The target was a chemoreceptor zinc-binding domain-containing protein from Hymenobacter. Its binding site was a helical surface where an isoleucine and a leucine lay among charged and polar side chains.

Target sequence: MPGLSPQSGVIFAATVELQAGPGGPFYCHFCTSGRILLRMTDDLKQEFDAARIKHLHFKSKLRSFLYGSNTDEAPIRDPTLCSFGQWITGYALARYGHLPESRELDAVHIKIHQEANRLMDMAQQGQQDAAIAGLTEINRLADQIMQLLRTIEAAARSGT

Starting 64-residue minibinder: NFEAMVERLARRHLRRFLPDVDDEEDIDEMVRFLYRQVRRRMGEEASEEEISEALQRLLERFLQ

Computed backbone of the complex, before any changes:
Amino acid sequence: MPGLSPQSGVIFAATVELQAGPGGPFYCHFCTSGRILLRMTDDLKQEFDAARIKHLHFKSKLRSFLYGSNTDEAPIRDPTLCSFGQWITGYALARYGHLPESRELDAVHIKIHQEANRLMDMAQQGQQDAAIAGLTEINRLADQIMQLLRTIEAAARSGT
Amino acid sequence: NFEAMVERLARRHLRRFLPDVDDEEDIDEMVRFLYRQVRRRMGEEASEEEISEALQRLLERFLQ
């Protein structure tokens, strides 16, 4: 990938969007650069994959807490302190809030935090085994979140 | 080969950052994402140490 990897990580990694802007270093042979179009498609995939990593991190932190690890509770308990939750507000709702699946994603995300709080309270009250068994509902909600992310990404790719 | 090596390293680093994820399809998706990030930044001449350092920094960046 010329100019995107070996020269300067800051310039090429940080400026992918700037390189696609008006008057950028890219030139379209037919009025629109084919390189720019291909990168725009890859950028969408990257955004949704980063969201999946953020959500997996939430699941990992909740599980670690329930198994007794000293884990920061705030981002598990409060959806506004969750990096995935911040992505939902700042990207999914901001850009694709017209899709009902984006609004459903927000609702299911709130619900998974409510369930996490219930399990964390149970564990802190000495009901650790019951709290761990409650991960079944967490996994069901997480599957819904992953399906919604796939649906939103597909709609975004198609321009819907 | 290079892809297999990068994916092996990516899976190892990912498991350290996310030790309690139990869905292999989720892990596989993350490994493919990390491979794409490495390919954007590094050529096939990169050493395992260089790739491991890059994977560590990528995961720190995305999970902060």

All structures and binding effects here were computed, and only experiments could confirm them.

In the starting model, Met30 and Phe33 on the binder's second helix covered target Ile53 and, between them, reached Asp49, Arg52 and Leu56. Binder Asp26, Glu29 and Arg36 formed salt bridges around this patch, with further contacts from the preceding loop and third helix. Each variant was built from and compared with the parent, meaning the best design so far.

D20E with D26I was predicted to be deleterious. In the parent, binder loop residue Asp20 had hydrogen-bonded to target Ser64, and binder Asp26 had paired with target Lys59. The variant could not be placed reliably, so its contacts offered no explanation, and the starting design remained the parent.

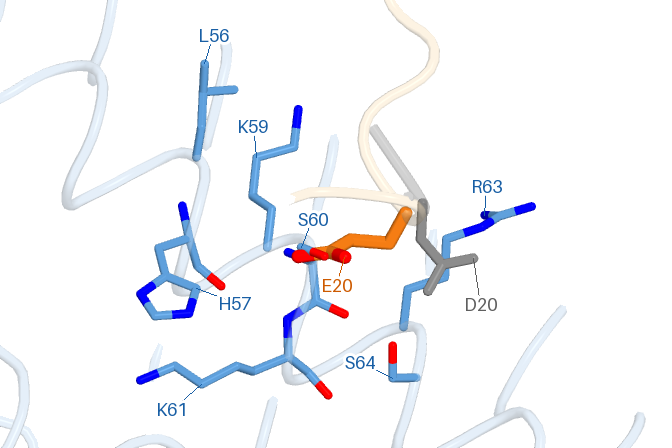
D20E on the parent's pose near target Arg63 and Ser64, with the old side chain gray, the new one orange and target residues blue. Throughout, dashed lines are the polar contacts of just the one model drawn; the discussion ignores those that don't recur across predictions.

D20E with F33I gave a far better predicted binder. The pose shifted, and the binder's longer Glu20 hydrogen-bonded to target His57. Binder Ile33 kept the phenylalanine's contacts with target Asp49 and Ile53 and added Arg52, while binder Gln37 gained a hydrogen bond to target Asp49. A smaller hydrophobic side chain may have let the helix seat better, although neither substitution was tested alone. Both were carried forward.

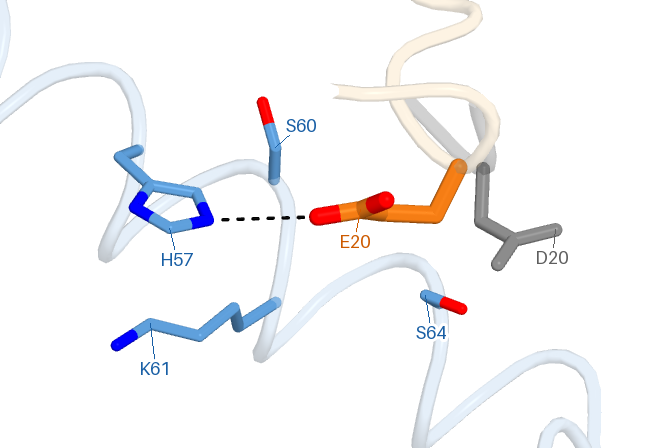
D20E near target His57 and Ser64, with the parent overlaid on the new pose.

D26I with R61K was predicted to be beneficial. Binder Ile26 gave up the salt bridge to target Lys59 but lay against Leu56, Lys59 and Ser60, plausibly extending the hydrophobic patch. Binder Asp23 also gained a salt bridge to target Arg63. On the third helix, binder position 61 only grazed the target with either side chain. Both substitutions entered the parent, showing that a change such as D26I can fare differently in different company.

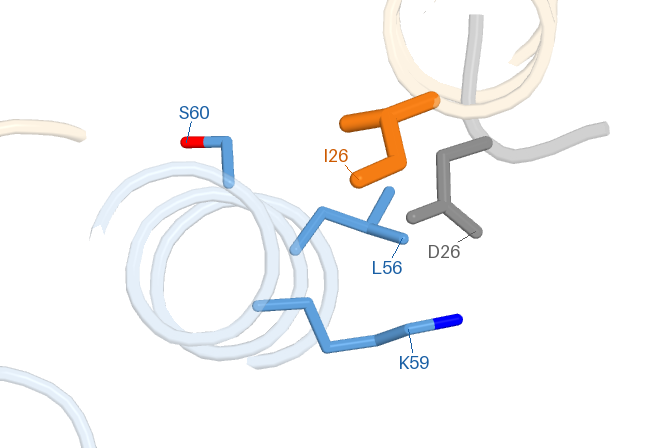
D26I beside target Leu56, Lys59 and Ser60.

R36H with Q64V was predicted to be neutral and, like any tie, was not kept. Binder Arg36 had formed a salt bridge with target Asp49, but also sat near the positive Lys45 and Arg52. In a shifted pose, neither His36 nor the binder's terminal Val64 made lasting contact. Losing an attraction and a repulsion together may have left the balance unchanged.

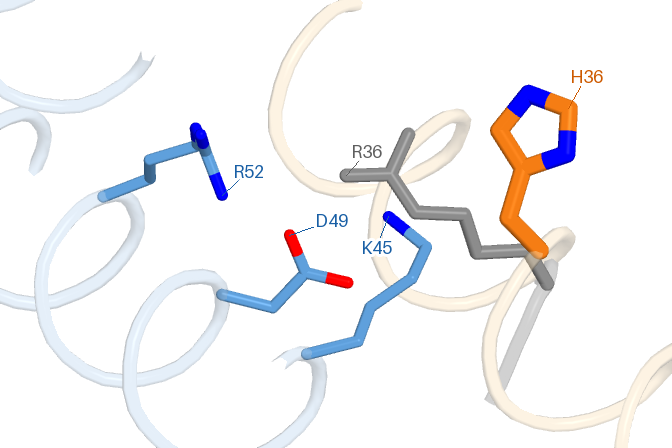
R36H near target Lys45, Asp49 and Arg52.

Combining D22T and A54F left predicted binding about the same. Binder loop position 22 went from brushing target Arg63 and Ser64 to brushing Ser60, and binder position 54, on the third helix, stayed out of the interface. The pose shifted, with binder Lys61 replacing Arg41 as a hydrogen-bond partner of target Gln46.

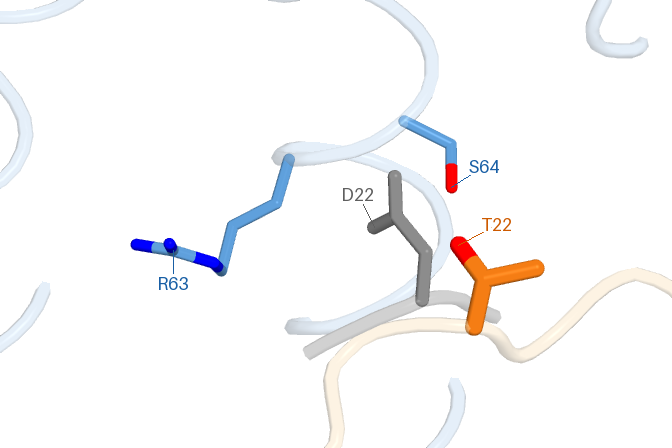
D22T near target Arg63 and Ser64.

L18A with I27E made a far poorer predicted binder. The binder's loop lost the contact between its Leu18 and target His57. In a different pose, binder Glu27, at a second-helix position previously outside the interface, formed a salt bridge with target Lys54 and hydrogen bonds with His57 and Ser83. These new bonds may have come at the expense of a better overall fit.

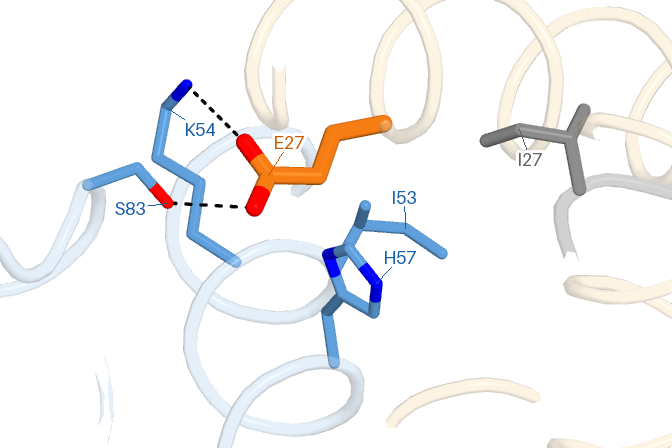
I27E near target Lys54, His57 and Ser83, with the parent overlaid on the new pose.

The pair M42L and I51V was predicted to be neutral. Neither binder position, one in a loop and the other on the third helix, engaged the target steadily before or after, and both stayed hydrophobic.

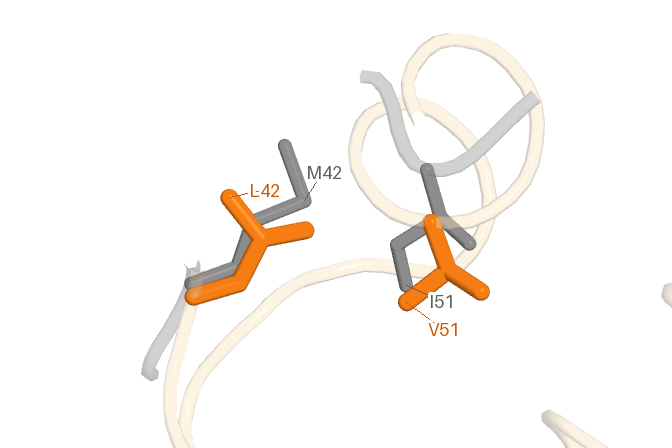
M42L and I51V, with no target residue close enough to draw.

For R15K with R36S, the prediction was neutral. Binder position 15, on the first helix, remained outside the interface. Binder Ser36 exchanged arginine's mix of attraction and repulsion for a hydrogen bond to target Lys45, apparently an even trade, although binder Glu20 also lost its backbone hydrogen bond with target Ser64.

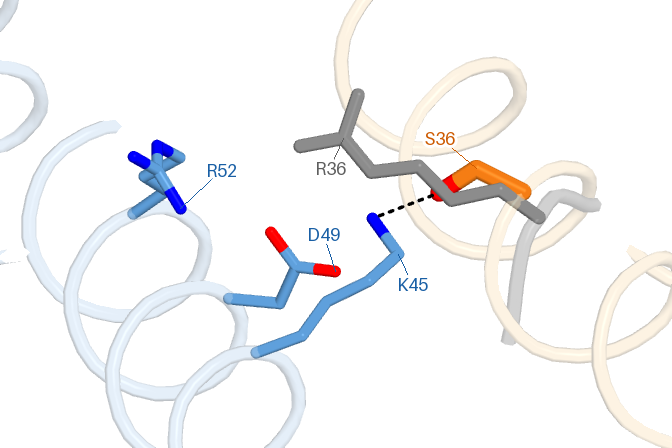
R36S near target Lys45, Asp49 and Arg52.

E29S with R36K was predicted to be strongly deleterious. The binder adopted a different pose: its residue 29 left target Leu56 for Gln46 and Asp49, and its Lys36 only skimmed target Gln46. Since binder position 36 had tolerated histidine and serine, the loss of Glu29's longer side chain was the likelier cause, though it was not isolated.

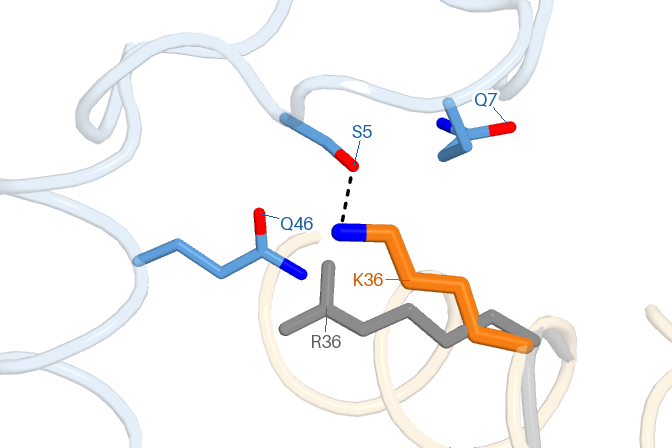
R36K near target Ser5, Gln7 and Gln46, with the parent overlaid on the new pose.

R41K with L63I yielded neither a better nor a poorer predicted binder. On the second helix, binder Lys41 preserved the hydrogen bond to target Gln46. On the third, binder Ile63 met target Ile53 and His57 more lightly than leucine had, suggesting some tolerance for looser packing at this edge.

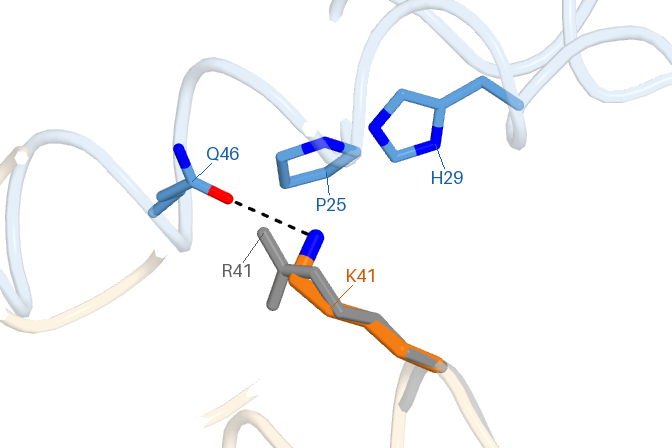
R41K near target Pro25, His29 and Gln46, with the parent overlaid on the new pose.

Together, R36N and R41A were predicted to be neutral. The pose shifted, and the binder lost both the salt bridge from its Arg36 to target Asp49 and the hydrogen bond from its Arg41 to target Gln46. Polar bonds at an interface's rim compete with water, which may explain why these were dispensable.

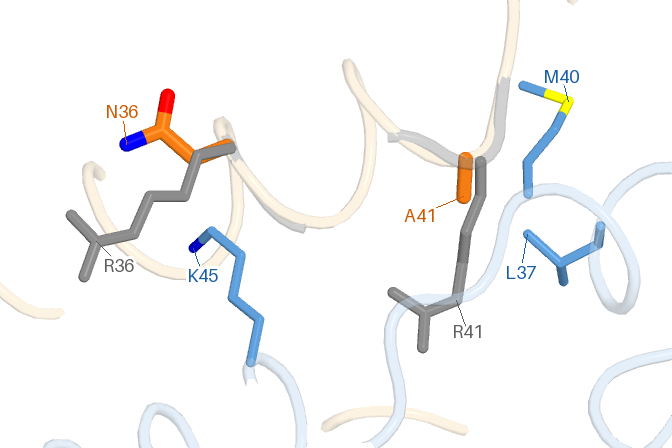
R41A and R36N near target Leu37, Met40 and Lys45, with the parent overlaid on the new pose.

D23N with M30F produced a poorer predicted binder. In the loop, binder Asn23 still touched target Arg63 but lacked the charge for a salt bridge. Binder Phe30 met target Ile53, Leu56 and His57, just as methionine had. The lost charge pair or a less adaptable ring could have been responsible, and a new salt bridge from binder Glu29 to target Lys59 did not make up the difference.

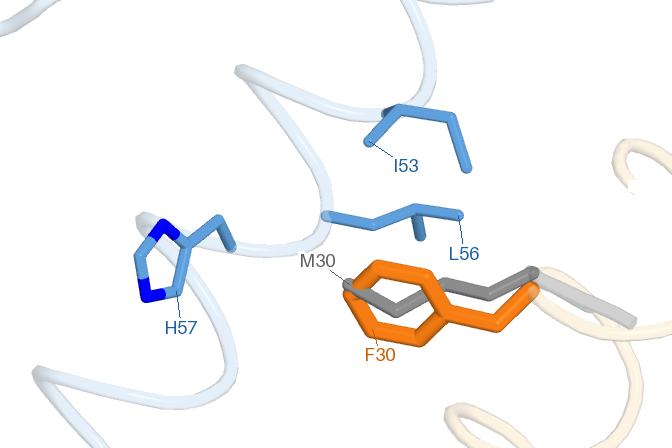
M30F beside target Ile53, Leu56 and His57.

I33K with R41S was predicted to be strongly deleterious. Binder Ile33 had rested against target Asp49, Arg52 and Ile53, but the variant had no reliable pose to compare. Binder Arg41 had already proved replaceable, so suspicion fell on Lys33, which would bring a positive charge against the target's hydrophobic Ile53 and positive Arg52.

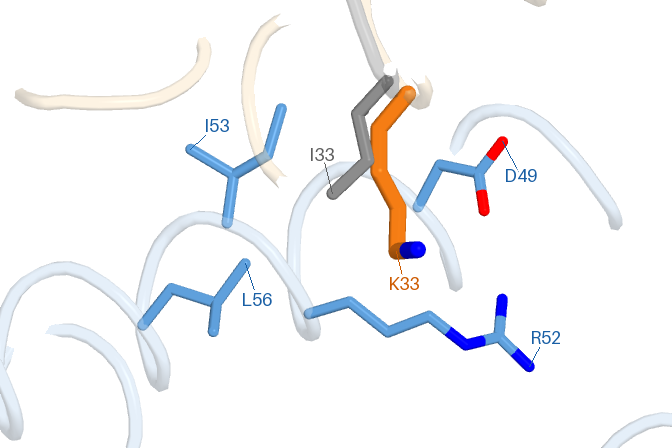
I33K near target Asp49, Arg52, Ile53 and Leu56.

The variant carrying E29Y and L63V was a poorer predicted binder. Binder Tyr29 kept target Leu56 and added Arg52 and Met146, while the binder's shorter Val63 no longer covered target Ile53 and His57. As the pose shifted, binder Asp23 lost its salt bridge to target Arg63. The ring's extra contacts may have been outweighed by these losses.

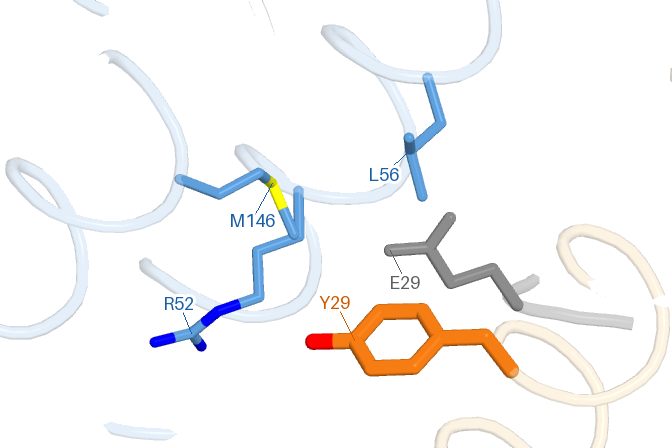
E29Y near target Arg52, Leu56 and Met146.

Q37Y with R41H was predicted to be strongly deleterious. On the second helix, binder residue 37 switched its hydrogen bond from target Asp49 to Gln46, and binder residue 41 from target Gln46 to Asp42. Binder Arg36 also lost its salt bridge to target Asp49. Given the earlier tolerance at binder positions 36 and 41, replacing Gln37 with a bulky ring seemed the more probable problem.

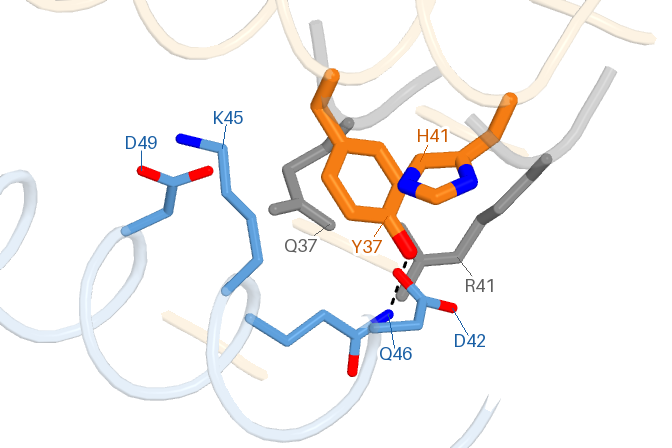
Q37Y and R41H near target Asp42, Gln46 and Asp49.

I26L with F62Y was deleterious in the prediction. Binder Leu26 retained isoleucine's partners, target Leu56, Lys59 and Ser60. In a shifted pose, Tyr62 on the binder's third helix kept target Ala50 and Ile53 but lost Gln46, Asp49 and a backbone hydrogen bond with Lys54. The added hydroxyl may have fitted poorly, though leucine's different branching could also have moved the binder.

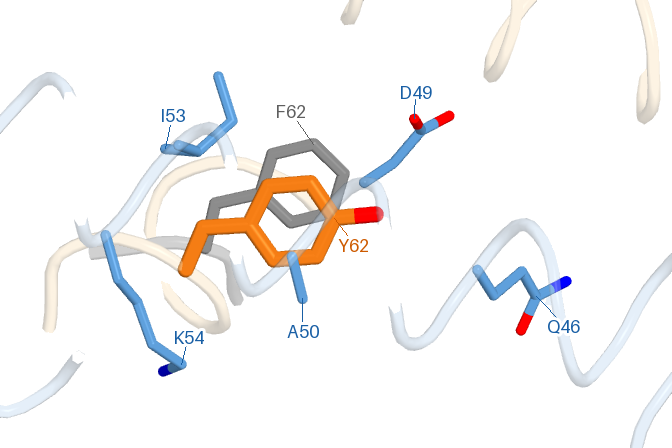
F62Y near target Gln46, Asp49, Ala50, Ile53 and Lys54.

L18A with R40A was predicted to be neutral. Binder Ala18 only brushed target His57, and binder Ala40, on the second helix, lost arginine's contact with target Lys45 and salt bridge to Asp42. Neither long side chain appeared essential, which pointed to I27E as the main liability in the earlier L18A variant.

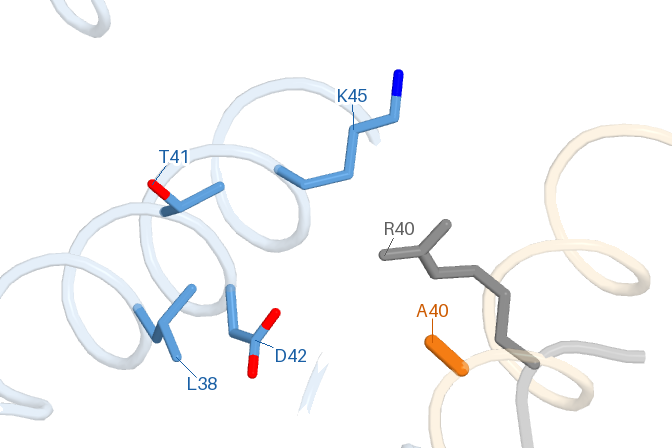
R40A near target Thr41, Asp42 and Lys45.

E20M with I33E resulted in a far poorer predicted binder. No dependable pose emerged, leaving only the parent's contacts as a guide. Binder Met20 would be a poor replacement for glutamate in the hydrogen bond to target His57, and binder Glu33 would put a negative charge beside target Ile53 and Asp49. Either could have mattered, but the result echoed that of the variant containing I33K.

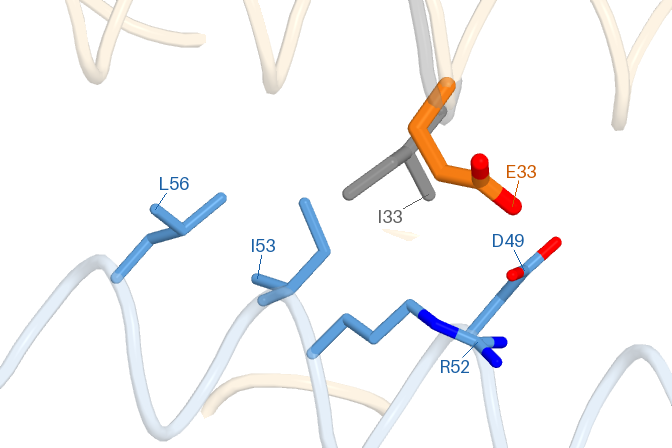
I33E on the parent's pose near target Asp49, Arg52 and Ile53.

The best design overall carried D20E, D26I, F33I and R61K. It was a far better predicted binder than the starting design, and its interface was modelled with confidence.

Final sequence: NFEAMVERLARRHLRRFLPEVDDEEIIDEMVRILYRQVRRRMGEEASEEEISEALQRLLEKFLQ

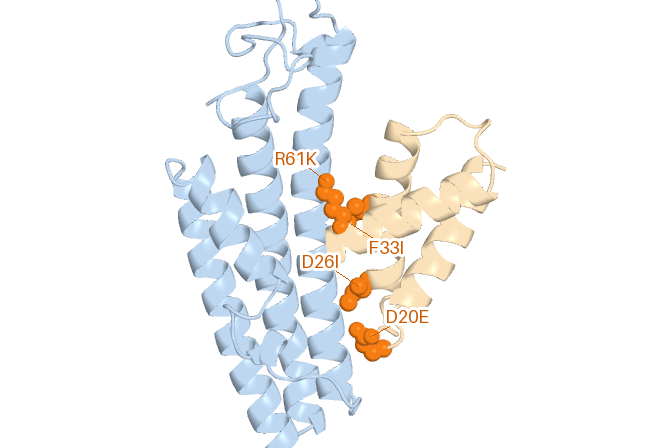
The final complex, with the target pale blue, the binder pale orange and side chains that differ from the start as orange spheres.

Against this target, the predictions favored an aliphatic stripe of binder Ile26, Met30 and Ile33 over target Ile53 and Leu56, flanked by binder Glu29, Phe62 and a leucine or isoleucine at position 63. Around it they favored matched polar partners: binder Glu20 for target His57, binder Asp23 for target Arg63, and binder Gln37 for target Asp49. Binder positions 18, 36, 40 and 41 accepted smaller side chains with little predicted change.

Because substitutions came in pairs, individual preferences remained inferences. The predictions argued most strongly against a charge at binder position 33 or 27, serine at 29 and tyrosine at 37, and more moderately against aromatic rings at 29 or 30 and tyrosine at 62. Overall, they favored a well-seated hydrophobic center over extra polar bonds at the rim.